Mutational analysis of a minibinder against a lipocalin-like domain-containing protein from Streptomyces pathocidini

Target sequence, possibly one domain of the protein: MMVLSAAQLVGTWTLETVTVTRPGSTITLRNPDVSGMLCYSPDHHLLAMIRLSKAPPAAGSFPLPEFIAYAGCAAISGDQIECRVQIGSDRALVGSVQTRMAVLRDHQLHLSTSYMESEAVLTWRKAAS

Starting binder, 75 residues: MKLEKLKKILKKLNKILKHNDPSEIGYKFKQLFQELYRLIEEVGDDDEEAKKYKKEFEKYKEIYIIFKAFGIFDT

This is the structural model for those sequences.
């Protein structure tokens, strides 16, 4: 398996899916329920903007923030991306450190995180020029 | 007592998701969810009211991982 490099990450990516997996349950969000853009610059800054439409199926009718956005300095170490967030749309984002496992496969960038027995995977595709 | 606290937190969570400032919703949700998680582990499985709240808790677990997926809860 190929180790992700900064050069491979450079550019603009569009969000295709968000998949949340738990024991016995898998939920996938896609357009129009979720959309997003991620940019990684040659000077190692990451910008992410994600629109989440109201009430993903698993959450029922509870509203979530329409936009989640953040930016900061990001570095790649092995198969992980670490972003030190400098600016964000929610108070919880500013000053936080975002860590994701990163796999580039089949022209898609999979960024994942886990909590307890759940895993969330955001699947990104390089934007067409 | 524990059930009363659990009920109050669930009510606060529901209100936050409906009426709060978009810039504060992740922050407030995280704090209440962490308290809810701690309390839900202390409640027995044989109480019918507790079973109802545990079912509602599973919904908030889904919301939590979605927030985490978008970077709000990473540390």
């Amino acid at each position: 398996m190929m180790v992700l490099s900064a050069a491979q990450l450079v550019g603009t990516w569009t969000l295709e899916t968000v998949t949340v997996t738990r024991p016995g349950s898998t939920i996938t969000l896609r357009n129009p329920d979720v959309s997003g853009m991620l940019c990684y610059s040659p000077d190692h800054h990451l910008l992410a903007m994600i629109r989440l439409s109201k009430a993903p199926p698993a959450a029922g009718s509870f509203p979530l923030p329409e936009f989640i956005a953040y930016a900061g300095c990001a570095a790649i170490s092995g198969d992980q991306i670490e972003c030190r967030v400098q600016i964000g749309s929610d108070r919880a984002l500013v000053g936080s450190v975002q860590t994701r496992m990163a796999v580039l496969r089949d022209h898609q960038l999979h960024l994942s995180t886990s909590y307890m027995e759940s895993e969330a995977v955001l699947t990104w595709r390089k934007a067409a020029s | 007592m524990k059930l009363e606290k659990l009920k109050k937190i669930l009510k606060k969570l529901n209100k936050i998701l409906k009426h709060n400032d978009p810039s504060e919703i992740g922050y407030k949700f995280k704090q209440l969810f962490q308290e809810l998680y701690r309390l839900i582990e202390e409640v027995g499985d044989d109480d019918e009211e507790a079973k109802k709240y545990k079912k509602e808790f599973e919904k908030y677990k889904e919301i939590y991982i979605i927030f985490k997926a978008f970077g709000i809860f990473d540390t």

The site centres on a hydrophobic pocket formed by target strand residues including I50, L52, I68 and L122. Around it lie the target's largely nonpolar P56–P65 segment, its T113–A120 segment, and the polar side chains of R22, D90, Q98 and R100. The starting binder engages the site mainly through helix 3, supported by helix 2 and the C-terminal loop. All structures, and the effect of every mutation, are inferred from computation rather than measured.

(1) Here K59Y/I66T is examined. In binder helix 3, K59 grazes target A58, and I66 rests against target P56 and L64. Predicted binding is diminished, and the starting design remains the current lead. The mutant cannot be placed reliably. A small, polar threonine may suit this nonpolar patch poorly, but its effect is not separable from that of K59Y.

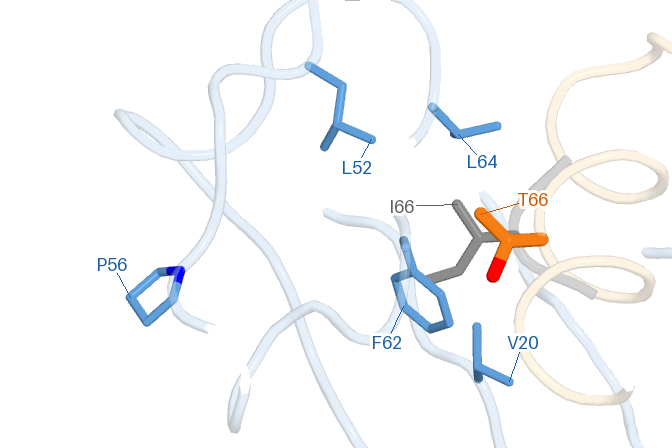
Binder I66T near target P56 and L64, with the old side chain gray, the new one orange and target residues blue. Only one of the repeated predictions is pictured each time, with dashes for its possible hydrogen bonds; the discussion ignores those that don't recur across predictions.

(2) The K18D/Y27F/E62S mutant is set against the current lead, where binder K18 has no steady partner, Y27 meets target D90, R91 and A92, and E62 touches target A58 and forms a salt bridge with target R22. Predicted binding is about the same, and the lead stands. F27 keeps the tyrosine's contacts, suggesting that the hydroxyl is dispensable. S62 hydrogen-bonds to target R22, perhaps offsetting the lost salt bridge.

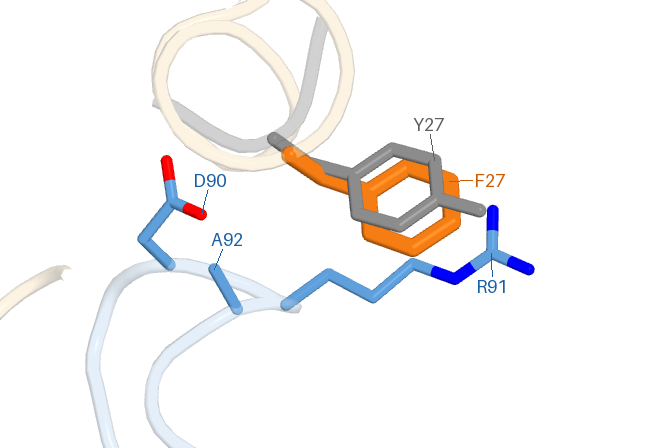
Binder Y27F beside target D90, R91 and A92.

(3) N14V alters a residue in binder helix 1 that has no persistent target contact. In a word, the prediction is neutral, and the mutation is not retained. Valine likewise finds no partner, which probably explains the result.

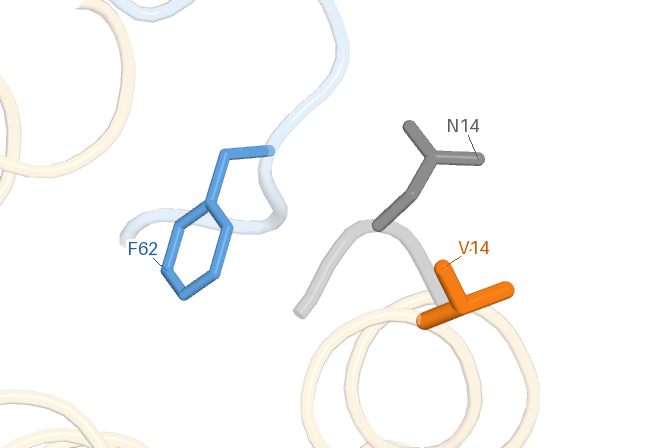
Binder N14V with target F62.

(4) In I25V/I63L/D74S, the replaced binder residues are I25, which skims target P63 and D90; I63, which lies against target A59 and F62; and D74, which meets target Q98 and the T99 backbone and pairs with target R100. The mutant ties with the current lead on predicted affinity and is not adopted. V25 reaches target F62, L63 keeps only target A59, and S74 gives up the aspartate's polar bonds. Those bonds may be dispensable, or their loss may be compensated.

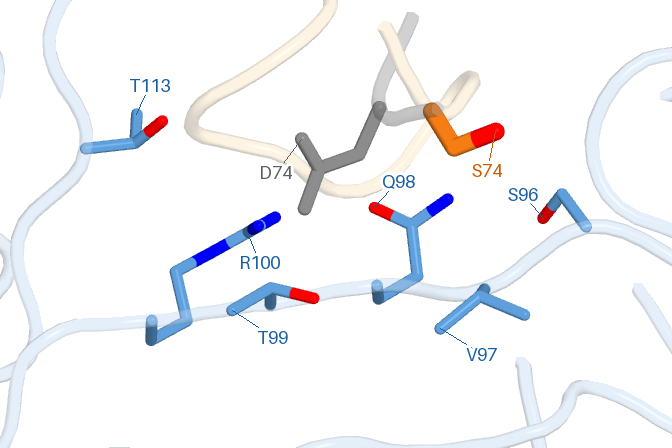
Binder D74S near target Q98, T99 and R100.

(5) K59L/I66L/G71K replaces binder K59, near target A58; I66, against target P56 and L64; and loop residue G71, whose backbone hydrogen-bonds to target Q98. The computed outcome is negative for binding, so the lead is unchanged. No dependable pose emerges. The loop may need glycine's flexibility, or position 66 isoleucine's shape, but no mutation is isolated.

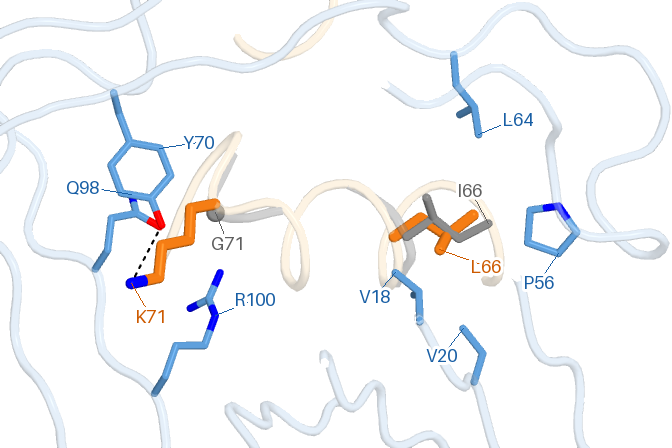
Binder G71K and I66L with target P56, L64, Q98 and R100.

(6) L17Q/A69Q affects binder L17, which contacts target F62 and P63, and A69, which lightly touches target R100, T113, A120 and L122. The modelled association seems to deteriorate sharply, and the mutant is discarded. Its placement is uncertain. Glutamine could weaken the nonpolar contact at position 17, crowd the space around position 69, or both.

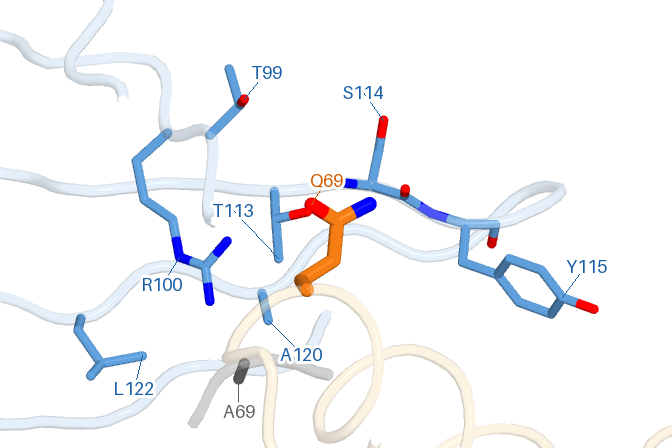
Binder A69Q, laid onto the earlier design's pose, among target R100, T113, A120 and L122.

(7) Here I63L/F70L is examined. Binder I63 lies against target A59 and F62, while F70 occupies the pocket, touching target V18, V34, I50, L52, I68 and L122. Predicted binding is enhanced, and the mutant becomes the current lead. L63 keeps both partners, L70 contacts target I50, L52 and I68, and binder I65 gains target S114 and Y115. A smaller pocket residue may let helix 3 seat more comfortably, although I63L could also contribute.

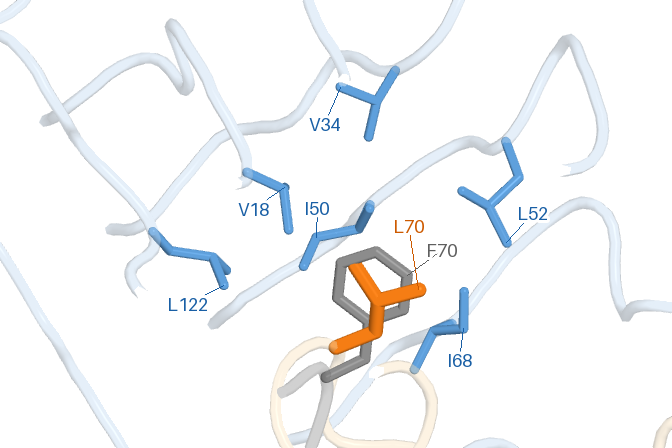
Binder F70L among target V18, V34, I50, L52, I68 and L122.

(8) The F33I/I72V/D74S mutant is set against the current lead, where binder F33 touches target Y115, I72 touches target P65, I68 and D90, and D74 bonds to target T99 and R100. Its predicted binding is superior, and all three mutations are carried forward. I33 has no steady contact, but binder Q34 and Y37 now meet target Y115. V72 retains target I68, and S74 brushes target A92, L93 and S96. Smaller side chains may allow helix 2 and the loop to settle better, though no single mutation can be credited.

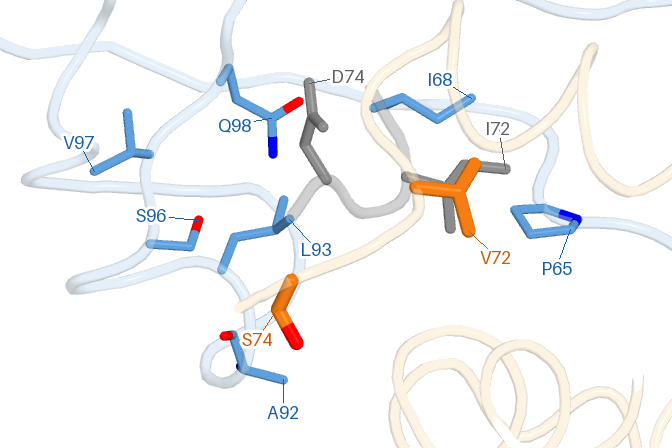
Binder I72V and D74S with target P65, I68, A92, L93 and Q98.

(9) E62K/Y64R/S74E changes binder E62, now against target I27 and A58; Y64, against target Y115; and the loosely engaged S74. In brief, the prediction is much worse, and the lead is kept. No reliable complex is obtained. Lysine could be repelled by the nearby target R22, and arginine may be a poor substitute for the aromatic ring beside target Y115.

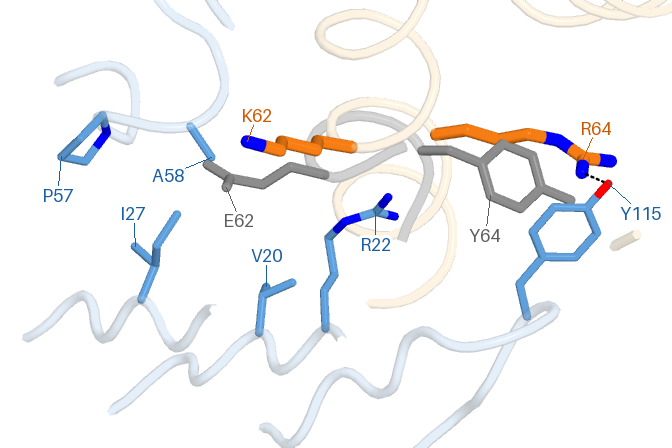
Binder E62K and Y64R with target R22, I27, A58 and Y115.

(10) E62I alone replaces the binder glutamate lying against target I27 and A58. The computed outcome is strongly positive for binding, making this the current lead. I62 keeps both contacts and adds target A59. Binder K59 also meets target A59, and binder Y37 gains a hydrogen bond to target E117. A branched hydrocarbon probably matches this nonpolar patch better than a charged side chain, offering packing that the serine of mutant 2 could not.

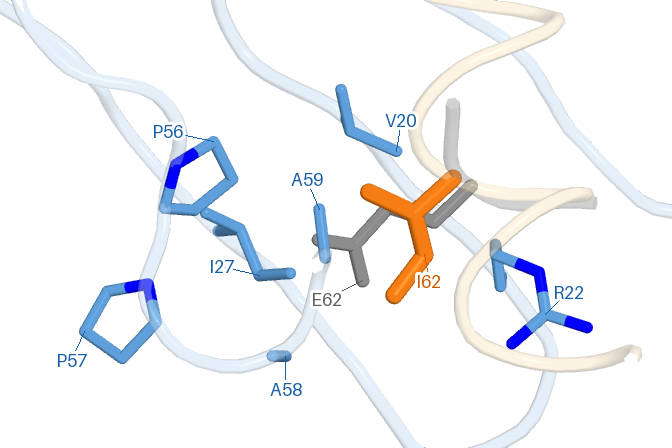
Binder E62I with target R22, I27, A58 and A59.

(11) K61R alters a lysine in binder helix 3 that forms a salt bridge with target E117 while lying against the like-charged target R22. The modelled association seems to weaken, so lysine stays. Arginine remains beside R22 without the salt bridge, and binder Y37 also loses target E117. The mutant apparently keeps the repulsion while forfeiting the compensating attraction.

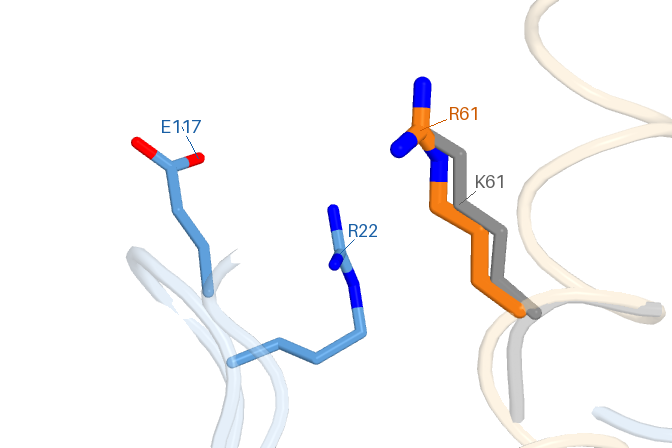
Binder K61R with target R22 and E117.

(12) Here N14V is examined in the current lead, where binder N14 just reaches target F62. Predicted binding is essentially unaffected, and asparagine is kept. Valine touches F62 just as lightly, consistent with a peripheral position.

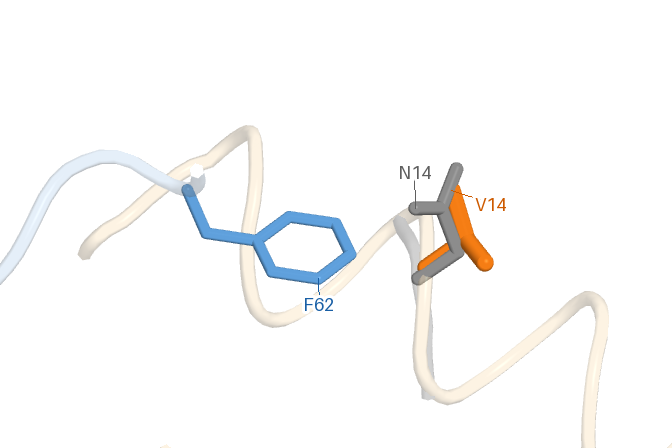
Binder N14V with target F62.

(13) The L70W/S74M mutant is set against the current lead, where binder L70 sits among target I50, L52, I68 and L122, and S74 rests on target A92 and L93. Its predicted binding is far inferior, and it is dropped. The pose is unresolved. Tryptophan may be too bulky for a pocket that accepts leucine and phenylalanine, although methionine may share responsibility.

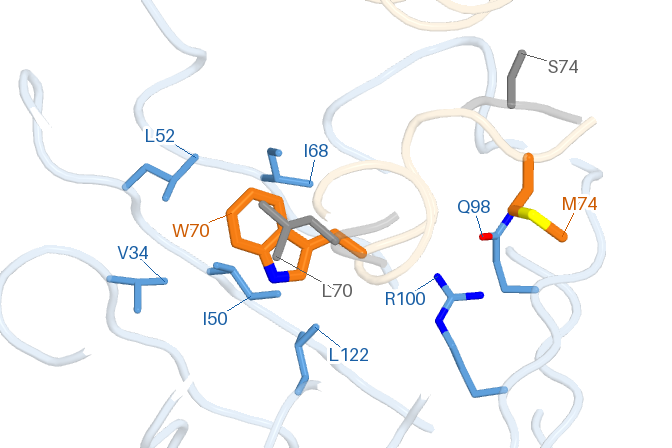
Binder L70W and S74M with target I50, L52, I68, Q98 and L122.

(14) Y37F/E58D involves binder Y37, which lies along target Y115, M116 and E117 and hydrogen-bonds to the last, and binder E58, which pairs with target R22 close to E117. In short, the prediction is much worse, and neither mutation is kept. F37 retains target Y115 and M116 but loses E117, whereas D58 preserves the salt bridge. The missing hydroxyl is a plausible cause, though the shorter acid might also shift helix 3.

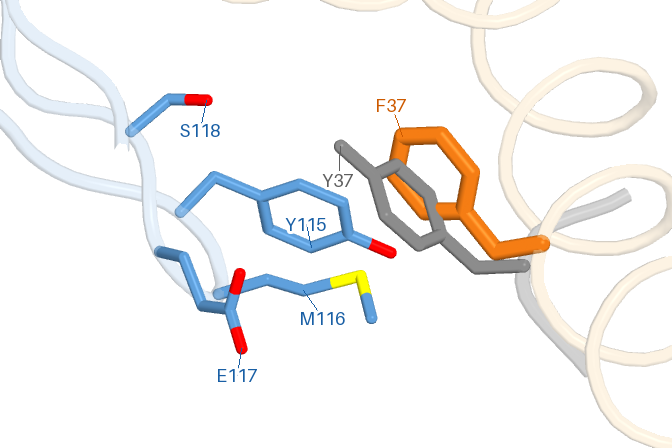
Binder Y37F beside target Y115, M116 and E117.

(15) I65Q/A69D/S74K replaces binder I65, nestled against target V20 and much of the T113–A120 segment; A69, whose backbone bonds to target R100; and S74, against target A92 and L93. The computed outcome is strongly negative for binding, and the lead stands. Without a trustworthy pose, new contacts are unknown. Burying polar groups at positions 65 and 69 is probably costly, which would also fit A69Q in mutant 6.

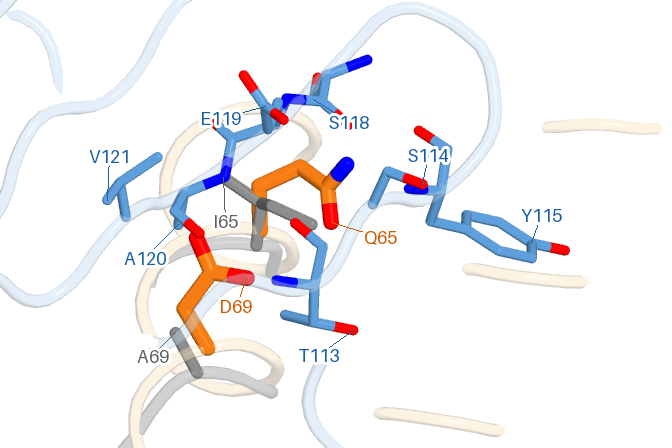
Binder I65Q and A69D, laid onto the earlier design's pose, with target T113, Y115, S118 and A120.

(16) K18Q/I33V/T75D affects binder K18, which skims target F62 and P63, and binder I33 and T75, which lack steady contacts. The modelled association seems to deteriorate, and the mutant is not adopted. Q18 stays marginal, V33 meets target M116, and D75 bonds to target Q98, T99 and R100. Binder Y37, however, loses target E117, and binder P22 loses target D90. These losses may outweigh the new bonds at the terminus.

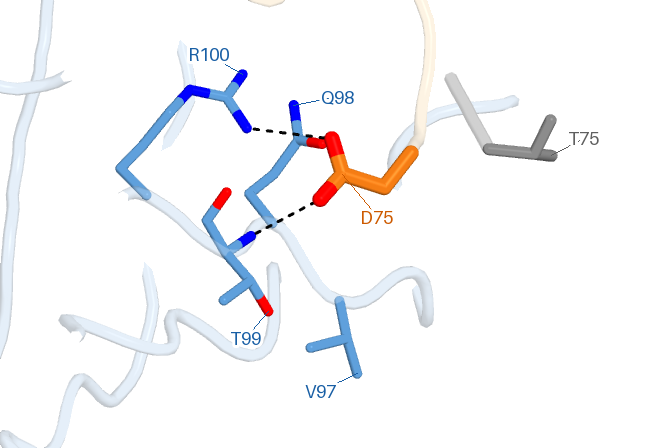
Binder T75D, with the old binder laid onto the new pose, beside target Q98, T99 and R100.

The best design overall is mutant 10, which carries F33I/E62I/I63L/F70L/I72V/D74S. It is predicted to bind far better than the starting design, with a confidently modelled interface.

Final sequence: MKLEKLKKILKKLNKILKHNDPSEIGYKFKQLIQELYRLIEEVGDDDEEAKKYKKEFEKYKILYIIFKALGVFST

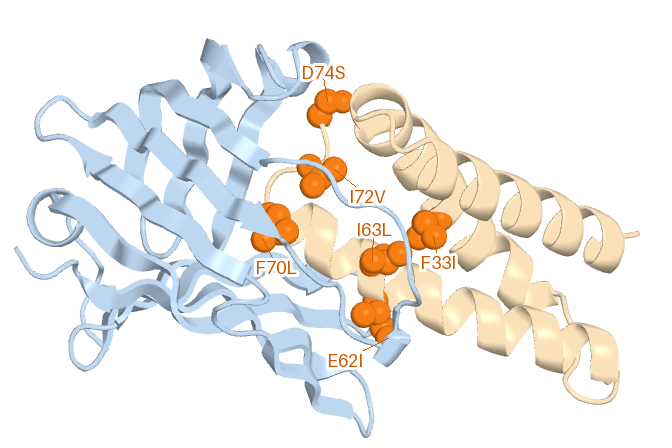
The final complex, with the target pale blue, the binder pale orange and side chains that differ from the start as orange spheres.

Against this target, the predictions favor a binder whose helix 3 presents medium-sized aliphatic side chains. The clearest case is binder I62 against target I27, A58 and A59, the only gain traced to a single mutation. Combined mutants are consistent with a preference for binder L70 in the pocket, I65 and I66 on the adjoining surfaces, and a small A69. Binder L63 covers target A59 and F62, and binder Y64 supplies an aromatic contact with target Y115.

The favored polar arrangement centres on target E117, which takes a hydrogen bond from binder Y37 and a salt bridge from binder K61. The Y37 bond is lost in mutants 11, 14 and 16, all predicted to be weaker. By contrast, a salt bridge from the binder's tail to target R100 appears neither necessary nor sufficient, and binder position 14 accepts asparagine or valine. The predictions argue against arginine at binder position 61 and, less certainly because the mutations come in groups, against phenylalanine at 37, positive charge at 62 or 64, polar side chains at 17, 65, 66 or 69, and tryptophan at 70.